# Reading the interface of a minibinder for glucosamine 6-phosphate N-acetyltransferase

The starting design is a 93-residue minibinder that lays two helices against glucosamine 6-phosphate N-acetyltransferase from Hexamita inflata. All structures and outcomes here come from a computational model and remain unverified by experiment.

Target: MCDVKQELPVQSADLSDVESTPEIHIQPLEFRQIPELIQLLSQLSTVGTITNEQMLKFYSKLNINHQVYVIVQNQHVTAAATLLIEEKLLHQNQSVGHIEDVVVDKQSRGKGLGKLMIQFLLALSQDRGCYKCILDCSTDNTEFYKKCNMEAKGVEMALYFTQ

Starting design: GIEERLERIEIKEQAVRVYIKLIKNSVKEIKEDKKELAKVKKSKEEGAKEKAKELKEEIRDDKKFIKNSQKHIEEFLKQIEEEERKVEELKKQ

Co-folded model of the target and the binder:
């Protein structure tokens, strides 16, 4: 087991005057959470009908470079995002993190869950050796991501193959 | 299978490292906010009491995040140990 407790610099913070609640934490997606994730994603875009076979196939393809993270609050999924790690030859074989499909449950918005998710994925991208982490967002969301210490760098170009 | 469990362990170890980093950042922010709070408490400028209140709330929120994150790290470490035990059991089959 690793020496994680020796790396925690909490002794100088004086935590004696606070309680450790409520239970809000980020974790990798578990298979049992996929139905809740589908409901959450329907607030972001069209999902349609997803069969159990499709759920199993989707879950079985997740890996260290393609993972869905969820925020669990009171045993329910209240936010989600996807992180893709793209290995490149550029920058002496460094990687790029890609954040996709950021969604916070409508009833849970305004509680800092989105910022928590982005901060976690940015730190995770850095831990993986990414030289940057990127996403695309609407102009309405640029101020939110700037508060997460991201900068606007360019524009998304898209060609849709189905109507 | 053994390979799938090893990958799940690695993903959780990454999450633990990220939580450690976020805790370190929160500890730094608490130290900075405490310094600013001390300056604001000596100030007679307009809005000083409101700024002090905001700083105290930010410090309290950061402390709550640290405590909750420590519990989550412990939970992840327990899950890692359980997965490691299952991997060892599979190696004996």
């Amino acid at each position: 087991m690793c020496d994680v407790k020796q790396e925690l610099p909490v002794q100088s913070a004086d935590l004696s005057d606070v309680e450790s609640t409520p239970e809000i934490h980020i974790q990798p997606l578990e298979f049992r959470q996929i139905p809740e994730l589908i409901q959450l994603l329907s607030q972001l875009s069209t999902v349609g009908t997803i069969t159990n076979e499709q759920m199993l196939k989707f879950y079985s393809k997740l890996n260290i470079n393609h993972q869905v993270y969820v925020i669990v609050q009171n045993q329910h999924v209240t936010a989600a995002a996807t992180l893709l790690i793209e290995e490149k030859l550029l920058h002496q074989n460094q990687s790029v993190g890609h954040i996709e499909d950021v969604v916070v449950d409508k009833q849970s918005r305004g509680k800092g869950l989105g910022k928590l998710m982005i901060q976690f994925l940015l730190a995770l991208s850095q831990d993986r050796g990414c030289y940057k982490c990127i996403l695309d967002c609407s102009t309405d969301n640029t101020e939110f991501y700037k508060k997460c210490n991201m900068e606007a760098k360019g524009v998304e170009m898209a060609l849709y193959f189905t109507q | 299978g053994i390979e799938e469990r090893l990958e799940r362990i690695e993903i959780k170890e990454q999450a633990v490292r990220v939580y450690i980093k976020l805790i370190k950042n929160s500890v730094k922010e608490i130290k900075e906010d405490k310094k600013e709070l001390a300056k604001v408490k000596k100030s007679k400028e307009e809005g000083a009491k409101e700024k002090a209140k905001e700083l105290k709330e930010e410090i309290r929120d950061d402390k709550k995040f640290i405590k909750n994150s420590q519990k989550h790290i412990e939970e992840f470490l327990k899950q890692i140990e359980e997965e490691e035990r299952k991997v060892e059991e599979l190696k004996k089959q």

On the binder's first helix, V18, Y19 and L22 gather around target F120, R17 forms a salt bridge with target D127, and E7, E10 and I11 meet target I64. The second helix follows the target's loop around L15 and V18, then its strand from I24 to P28. Every mutation is made in the binder, starting from the best design so far.

## 1. Positions 19, 20 and 71

Problem: What do Y19R, I20F and K71D do to the starting design?

Solution: They are predicted to destabilize the complex greatly. R19 keeps the hydrogen bond to the backbone of target I26 but loses tyrosine's packing on target F120. F20 retains target L8 but loses V4, while position 71 makes no lasting contact either way. Lost nonpolar packing is a plausible cause.

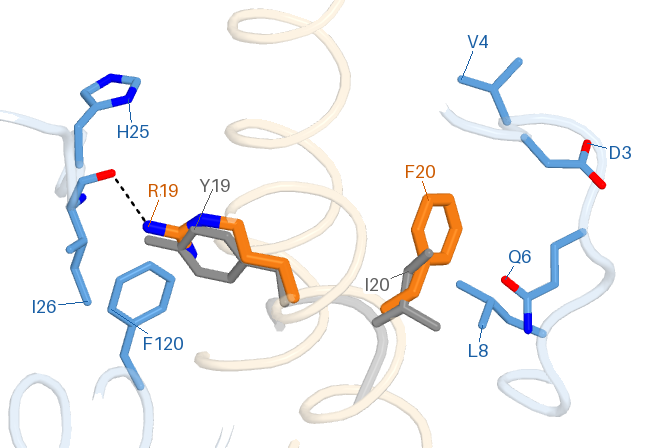
Y19R and I20F near target V4, L8, I26 and F120, with old side chains gray, new ones orange and target residues blue. In every panel, a dashed line is a polar contact in that particular model; the description keeps to bonds found in a majority of the models.

## 2. Positions 19, 63 and 68

Problem: How does a design with Y19F, K63D and N68D compare?

Solution: It is inferior by the score. F19 packs on target I26 and F120 but lacks the hydroxyl for the backbone hydrogen bond. D63 gives up lysine's salt bridge to target D17 and bond to the D14 backbone, and D68 drops the bond to the target's T21 backbone. Extra negative charge probably suits this acidic loop poorly.

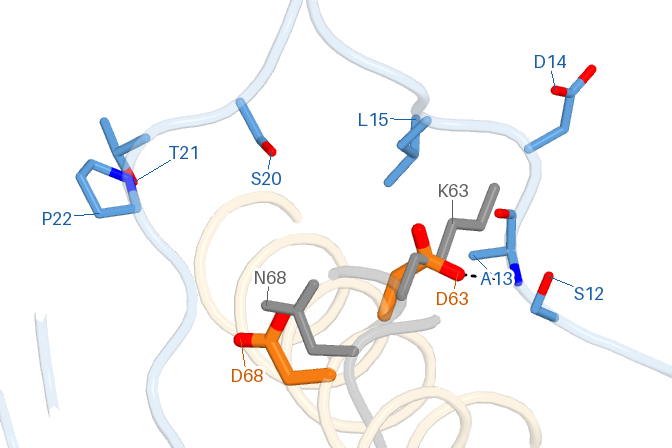
K63D and N68D beside target D14, L15 and T21.

## 3. Positions 15 and 17

Problem: What follows from A15Y and R17Y?

Solution: The calculation strongly disfavors the pair. Y15 packs on target F120 and L124, where alanine hardly reached, but Y17 cannot form the salt bridge to target D127. Binder E7 and E10 also lose contacts around target I64. The added packing apparently cannot repay these losses.

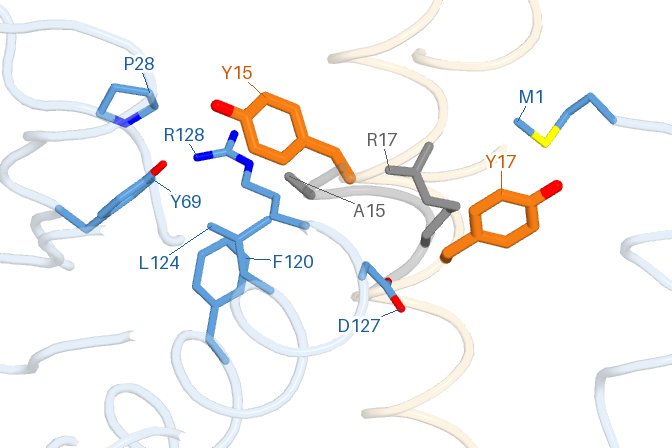
A15Y and R17Y with target F120, L124 and D127.

## 4. Positions 15, 35 and 67

Problem: How do A15D, K35A and K67L affect the complex?

Solution: They are predicted to stabilize it, and all three carry forward. D15 accepts a hydrogen bond from target Y69 and packs on Y69 and F120. L67 exchanges lysine's bonds to the target's loop backbone for packing on V18 and E19. Position 35 stays out of contact. The Y69 bond may drive the gain, but no mutation is tested alone.

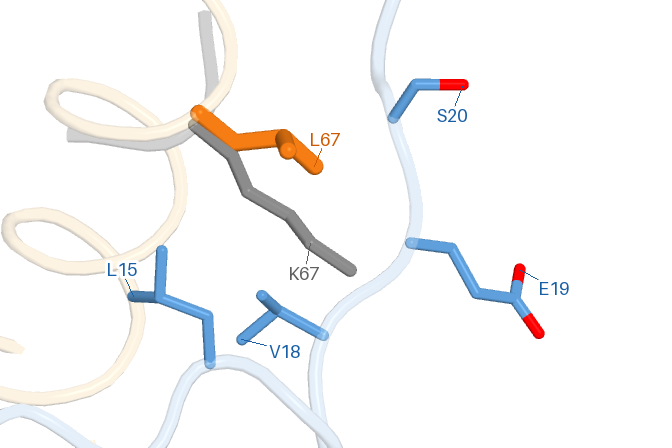
K67L against target L15, V18 and E19.

## 5. Position 11

Problem: What is the effect of I11M?

Solution: It is predicted to be harmful. Methionine keeps target I64 and also reaches P28, but binder D15 loses its packing on target Y69, and binder F76 leaves target Q27. The longer, more flexible side chain may unsettle its neighbors.

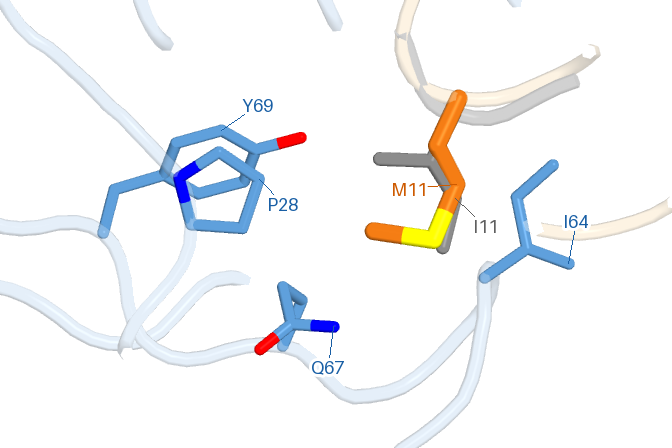
I11M near target P28, I64 and Y69.

## 6. Positions 10 and 17

Problem: How does the design fare with E10M and R17K?

Solution: By the score it is far inferior. M10 rests on target I64 as glutamate did. K17, though still positive, only grazes target D127 and no longer packs on M1. This suggests that the salt bridge needs arginine's reach and broad guanidinium group, although E10M may share the cost.

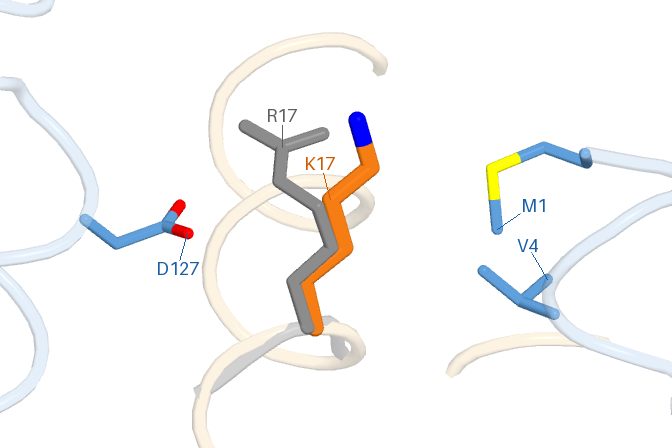
R17K with target M1 and D127.

## 7. Positions 10, 17 and 77

Problem: What happens with E10Y, R17I and L77K?

Solution: A large destabilization is predicted. Y10 gains a hydrogen bond to target R128, and K77 gains one to the target's V4 backbone. However, I17 trades the D127 salt bridge for packing on target C2, and binder E7 loses its bond to the target's I64 backbone. The new bonds seem to be poor substitutes.

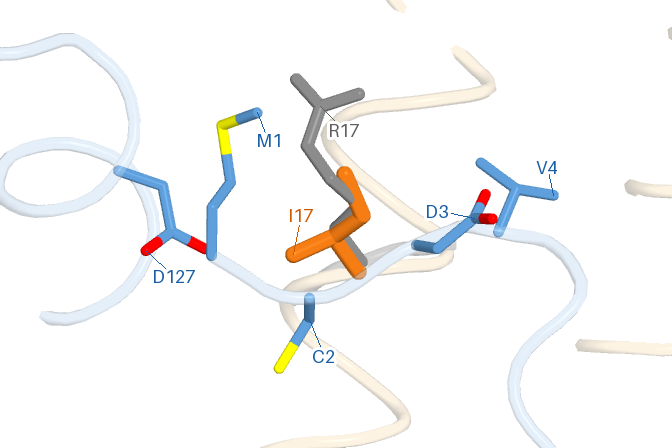
R17I near target M1, C2 and D127.

## 8. Positions 10, 63 and 70

Problem: How does the calculation treat E10R, K63E and Q70L?

Solution: It disfavors them heavily. None of the new side chains holds a contact: R10 leaves target I64, E63 abandons target D14, L15, D17 and V18, and L70 loses glutamine's faint contacts. Binder E7 disengages too. Like aspartate before it, glutamate at 63 is probably repelled by the acidic loop.

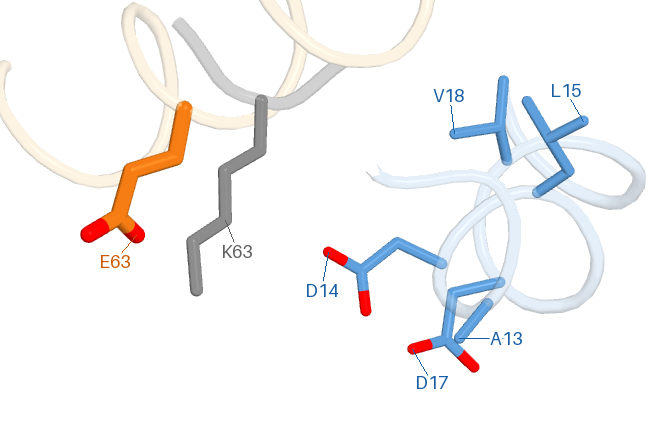
K63E beside target D14, L15, D17 and V18.

## 9. Position 76

Problem: What does F76Y do?

Solution: It is predicted to be helpful and joins the best design so far. Phenylalanine packed on target Q27, whereas tyrosine only brushes I26, Q27 and P28, so its own contacts do not explain the gain. Elsewhere, hydrogen bonds appear from binder Q14 to target Y69 and from binder N68 to the target's T21 backbone.

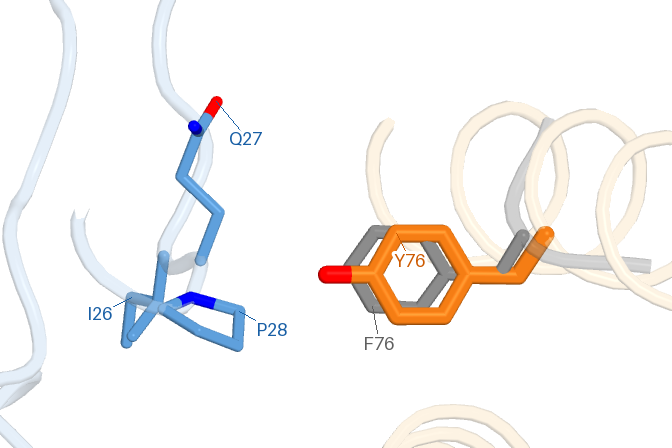
F76Y with target I26, Q27 and P28.

## 10. Positions 5 and 70

Problem: What comes of combining R5Y and Q70L?

Solution: The pair is predicted to be harmless but no help, and is not kept. Position 5 stays off the target, and position 70 moves its packing from target V10 to K5. This tolerance suggests that Q70L was not the main liability in design 8.

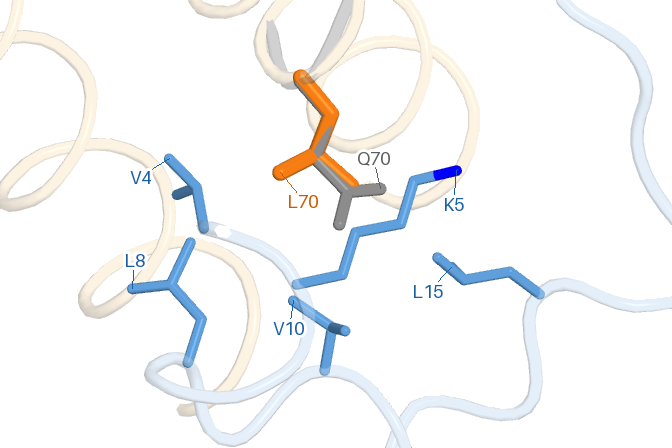
Q70L near target K5 and V10.

## 11. Positions 22, 64 and 75

Problem: How do L22F, K64E and E75Q compare with the best design so far?

Solution: The calculation disfavors them. F22 extends leucine's contact with target F120 to L116 and Q119. E64 packs on target T21, where lysine skimmed V18 and E19, and Q75 just brushes target E23. The binder's bonds to target Y69 (from Q14) and T21 (from N68) vanish. The bulkier ring or the new acid near the acidic loop could be responsible.

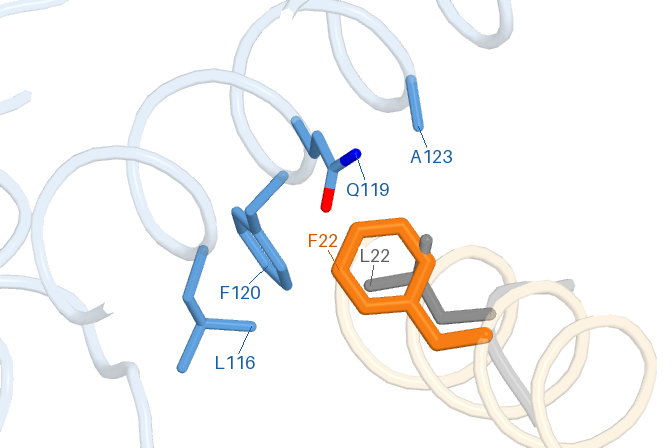
L22F against target L116, Q119 and F120.

## 12. Positions 22 and 76

Problem: What is the result of L22A with Y76E?

Solution: Together they are predicted to be very harmful. A22 is too short to reach target F120, and E76 loses even tyrosine's light touch on the target strand. Binder E7, E10 and I11 also lose contacts with target I64. Removing two large side chains probably loosens the fit of both helices.

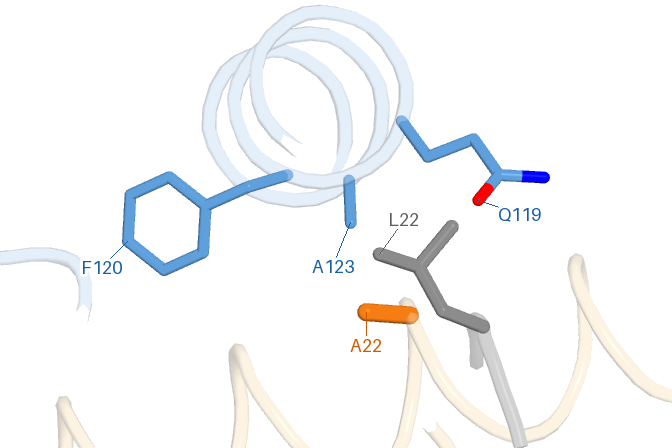
L22A near target F120 and A123.

## 13. Position 60

Problem: How does R60K fare?

Solution: The score is essentially unchanged, and arginine stays. Both side chains are positive and merely graze target V18, so there is presumably little to gain or lose.

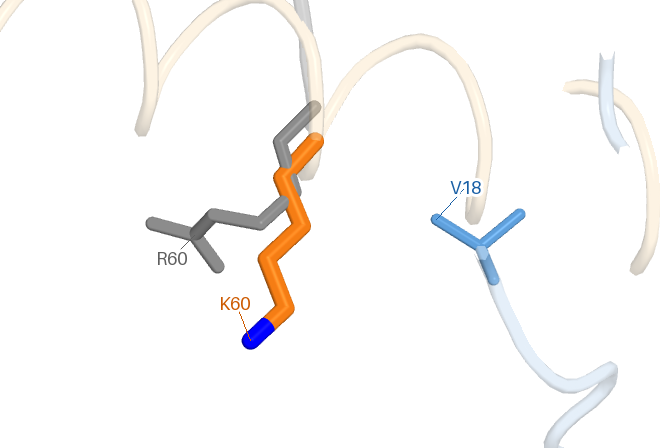
R60K beside target V18.

## 14. Position 14

Problem: What does Q14F do to the complex?

Solution: It is predicted to destabilize it. The ring adds packing on target I64 and D127 while keeping L124 and R128, but loses glutamine's hydrogen bonds to Y69 and R128. A bulky nonpolar group may fit badly among these partly charged neighbors.

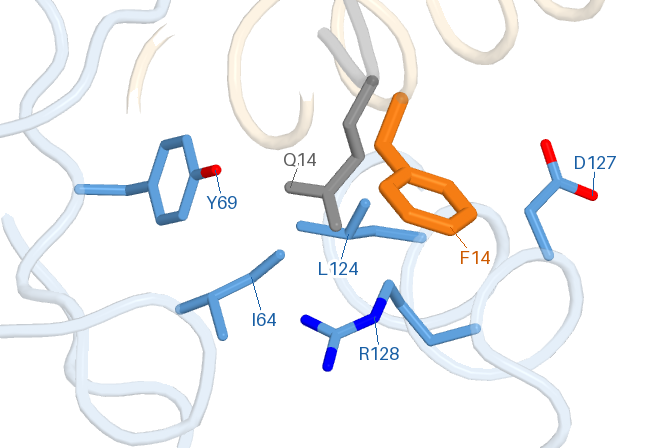
Q14F among target I64, Y69, L124, D127 and R128.

## 15. Positions 7, 14 and 31

Problem: Where does a design with E7T, Q14V and K31Q stand?

Solution: It is inferior by the score. The shorter T7 loses target N63 and the bond to the I64 backbone. V14 still packs on target L124 and R128 but drops glutamine's hydrogen bonds, and Q31 skims target S12 as lysine did. Either of the first two mutations could account for the decline.

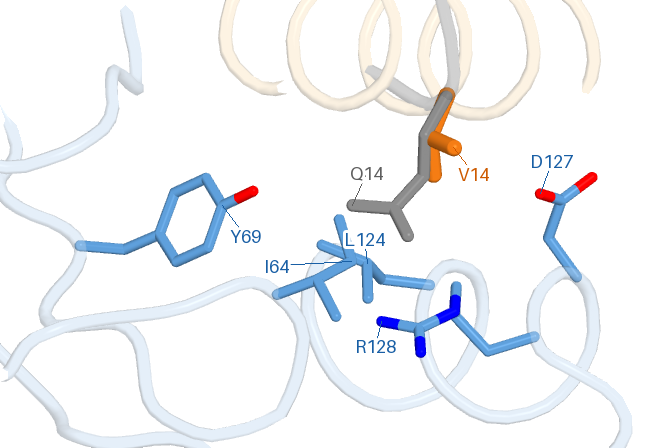
Q14V with target Y69, L124 and R128.

## 16. Positions 14 and 72

Problem: What is the outcome of Q14A and H72S?

Solution: The calculation favors them, and both are kept. A14 gives up glutamine's hydrogen bonds and only brushes target L124 and D127. S72 retains histidine's bond and packing with target H25 but loses the bond to the I26 backbone. Binder K64 and K71 gain packing on target T21 and E23, respectively. Smaller side chains may let the helices settle, and glutamine's bonds appear dispensable here, but neither mutation can be credited alone.

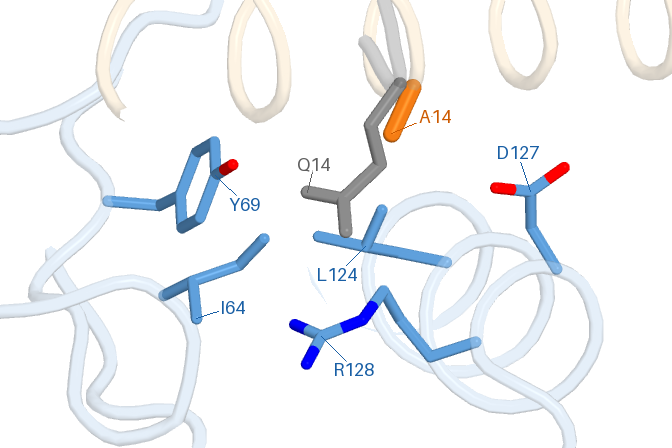
Q14A near target Y69, L124, D127 and R128.

## 17. Position 31

Problem: What does K31E change?

Solution: The calculation is indifferent to it, and lysine stays. Only a marginal contact with target S12 is lost at this position, and binder E13 leaves target M1. Position 31 seems too peripheral for its charge to matter.

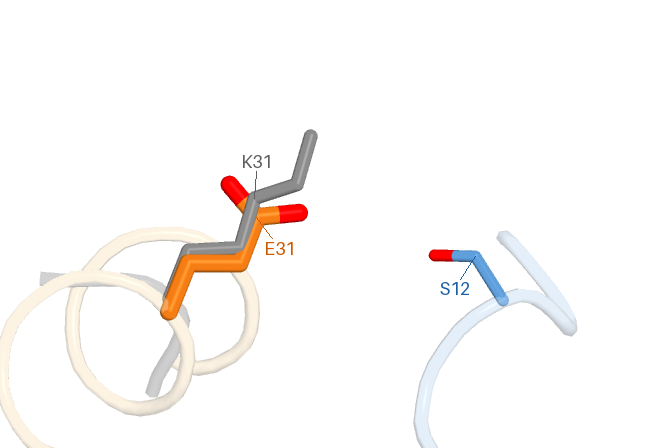
K31E near target S12.

## What this target wants from a binder

Design 16 is the overall best, far superior to the start by the score and with a confidently predicted interface. It carries Q14A, A15D, K35A, K67L, H72S and F76Y.

Final design: GIEERLERIEIKEADVRVYIKLIKNSVKEIKEDKAELAKVKKSKEEGAKEKAKELKEEIRDDKKFILNSQKSIEEYLKQIEEEERKVEELKKQ

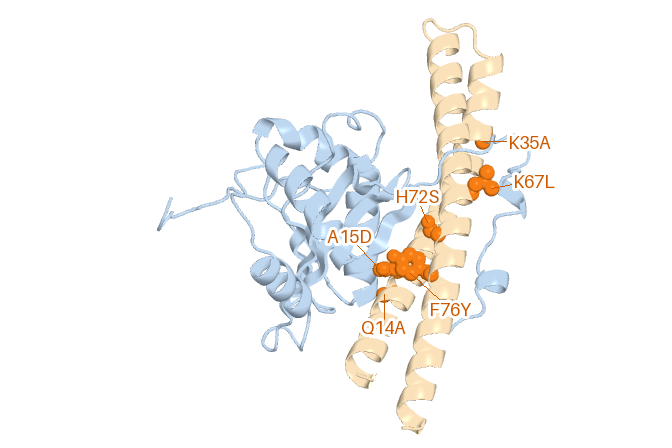
The whole final complex, with the target pale blue, the binder pale orange and side chains that differ from the start as orange spheres.

On the binder's first helix, the predictions favor nonpolar packing around target F120 from V18, Y19 and L22, with Y19 also bonding to the target's I26 backbone. Polar partners flank this patch: binder D15 for target Y69 and binder R17 for target D127. Binder E7, E10 and I11 hold the region around target I64.

On the second helix, they favor lysine at 63 facing the target's acidic loop, and accept leucine at 67 against target L15 and V18. Small residues at 14 and 72 are favored as a pair. Tyrosine is preferred at 76, where in the final model it packs on target H25 and P28 and bonds to the I26 backbone.

The predictions argue against methionine at 11 and phenylalanine at 14. With less certainty, because these mutations come in groups, they also argue against an acid at 63 or 76 and against replacing binder E7, E10, R17, Y19 or L22. Extra contacts alone are a poor guide, as several disfavored designs gain them while giving up established ones.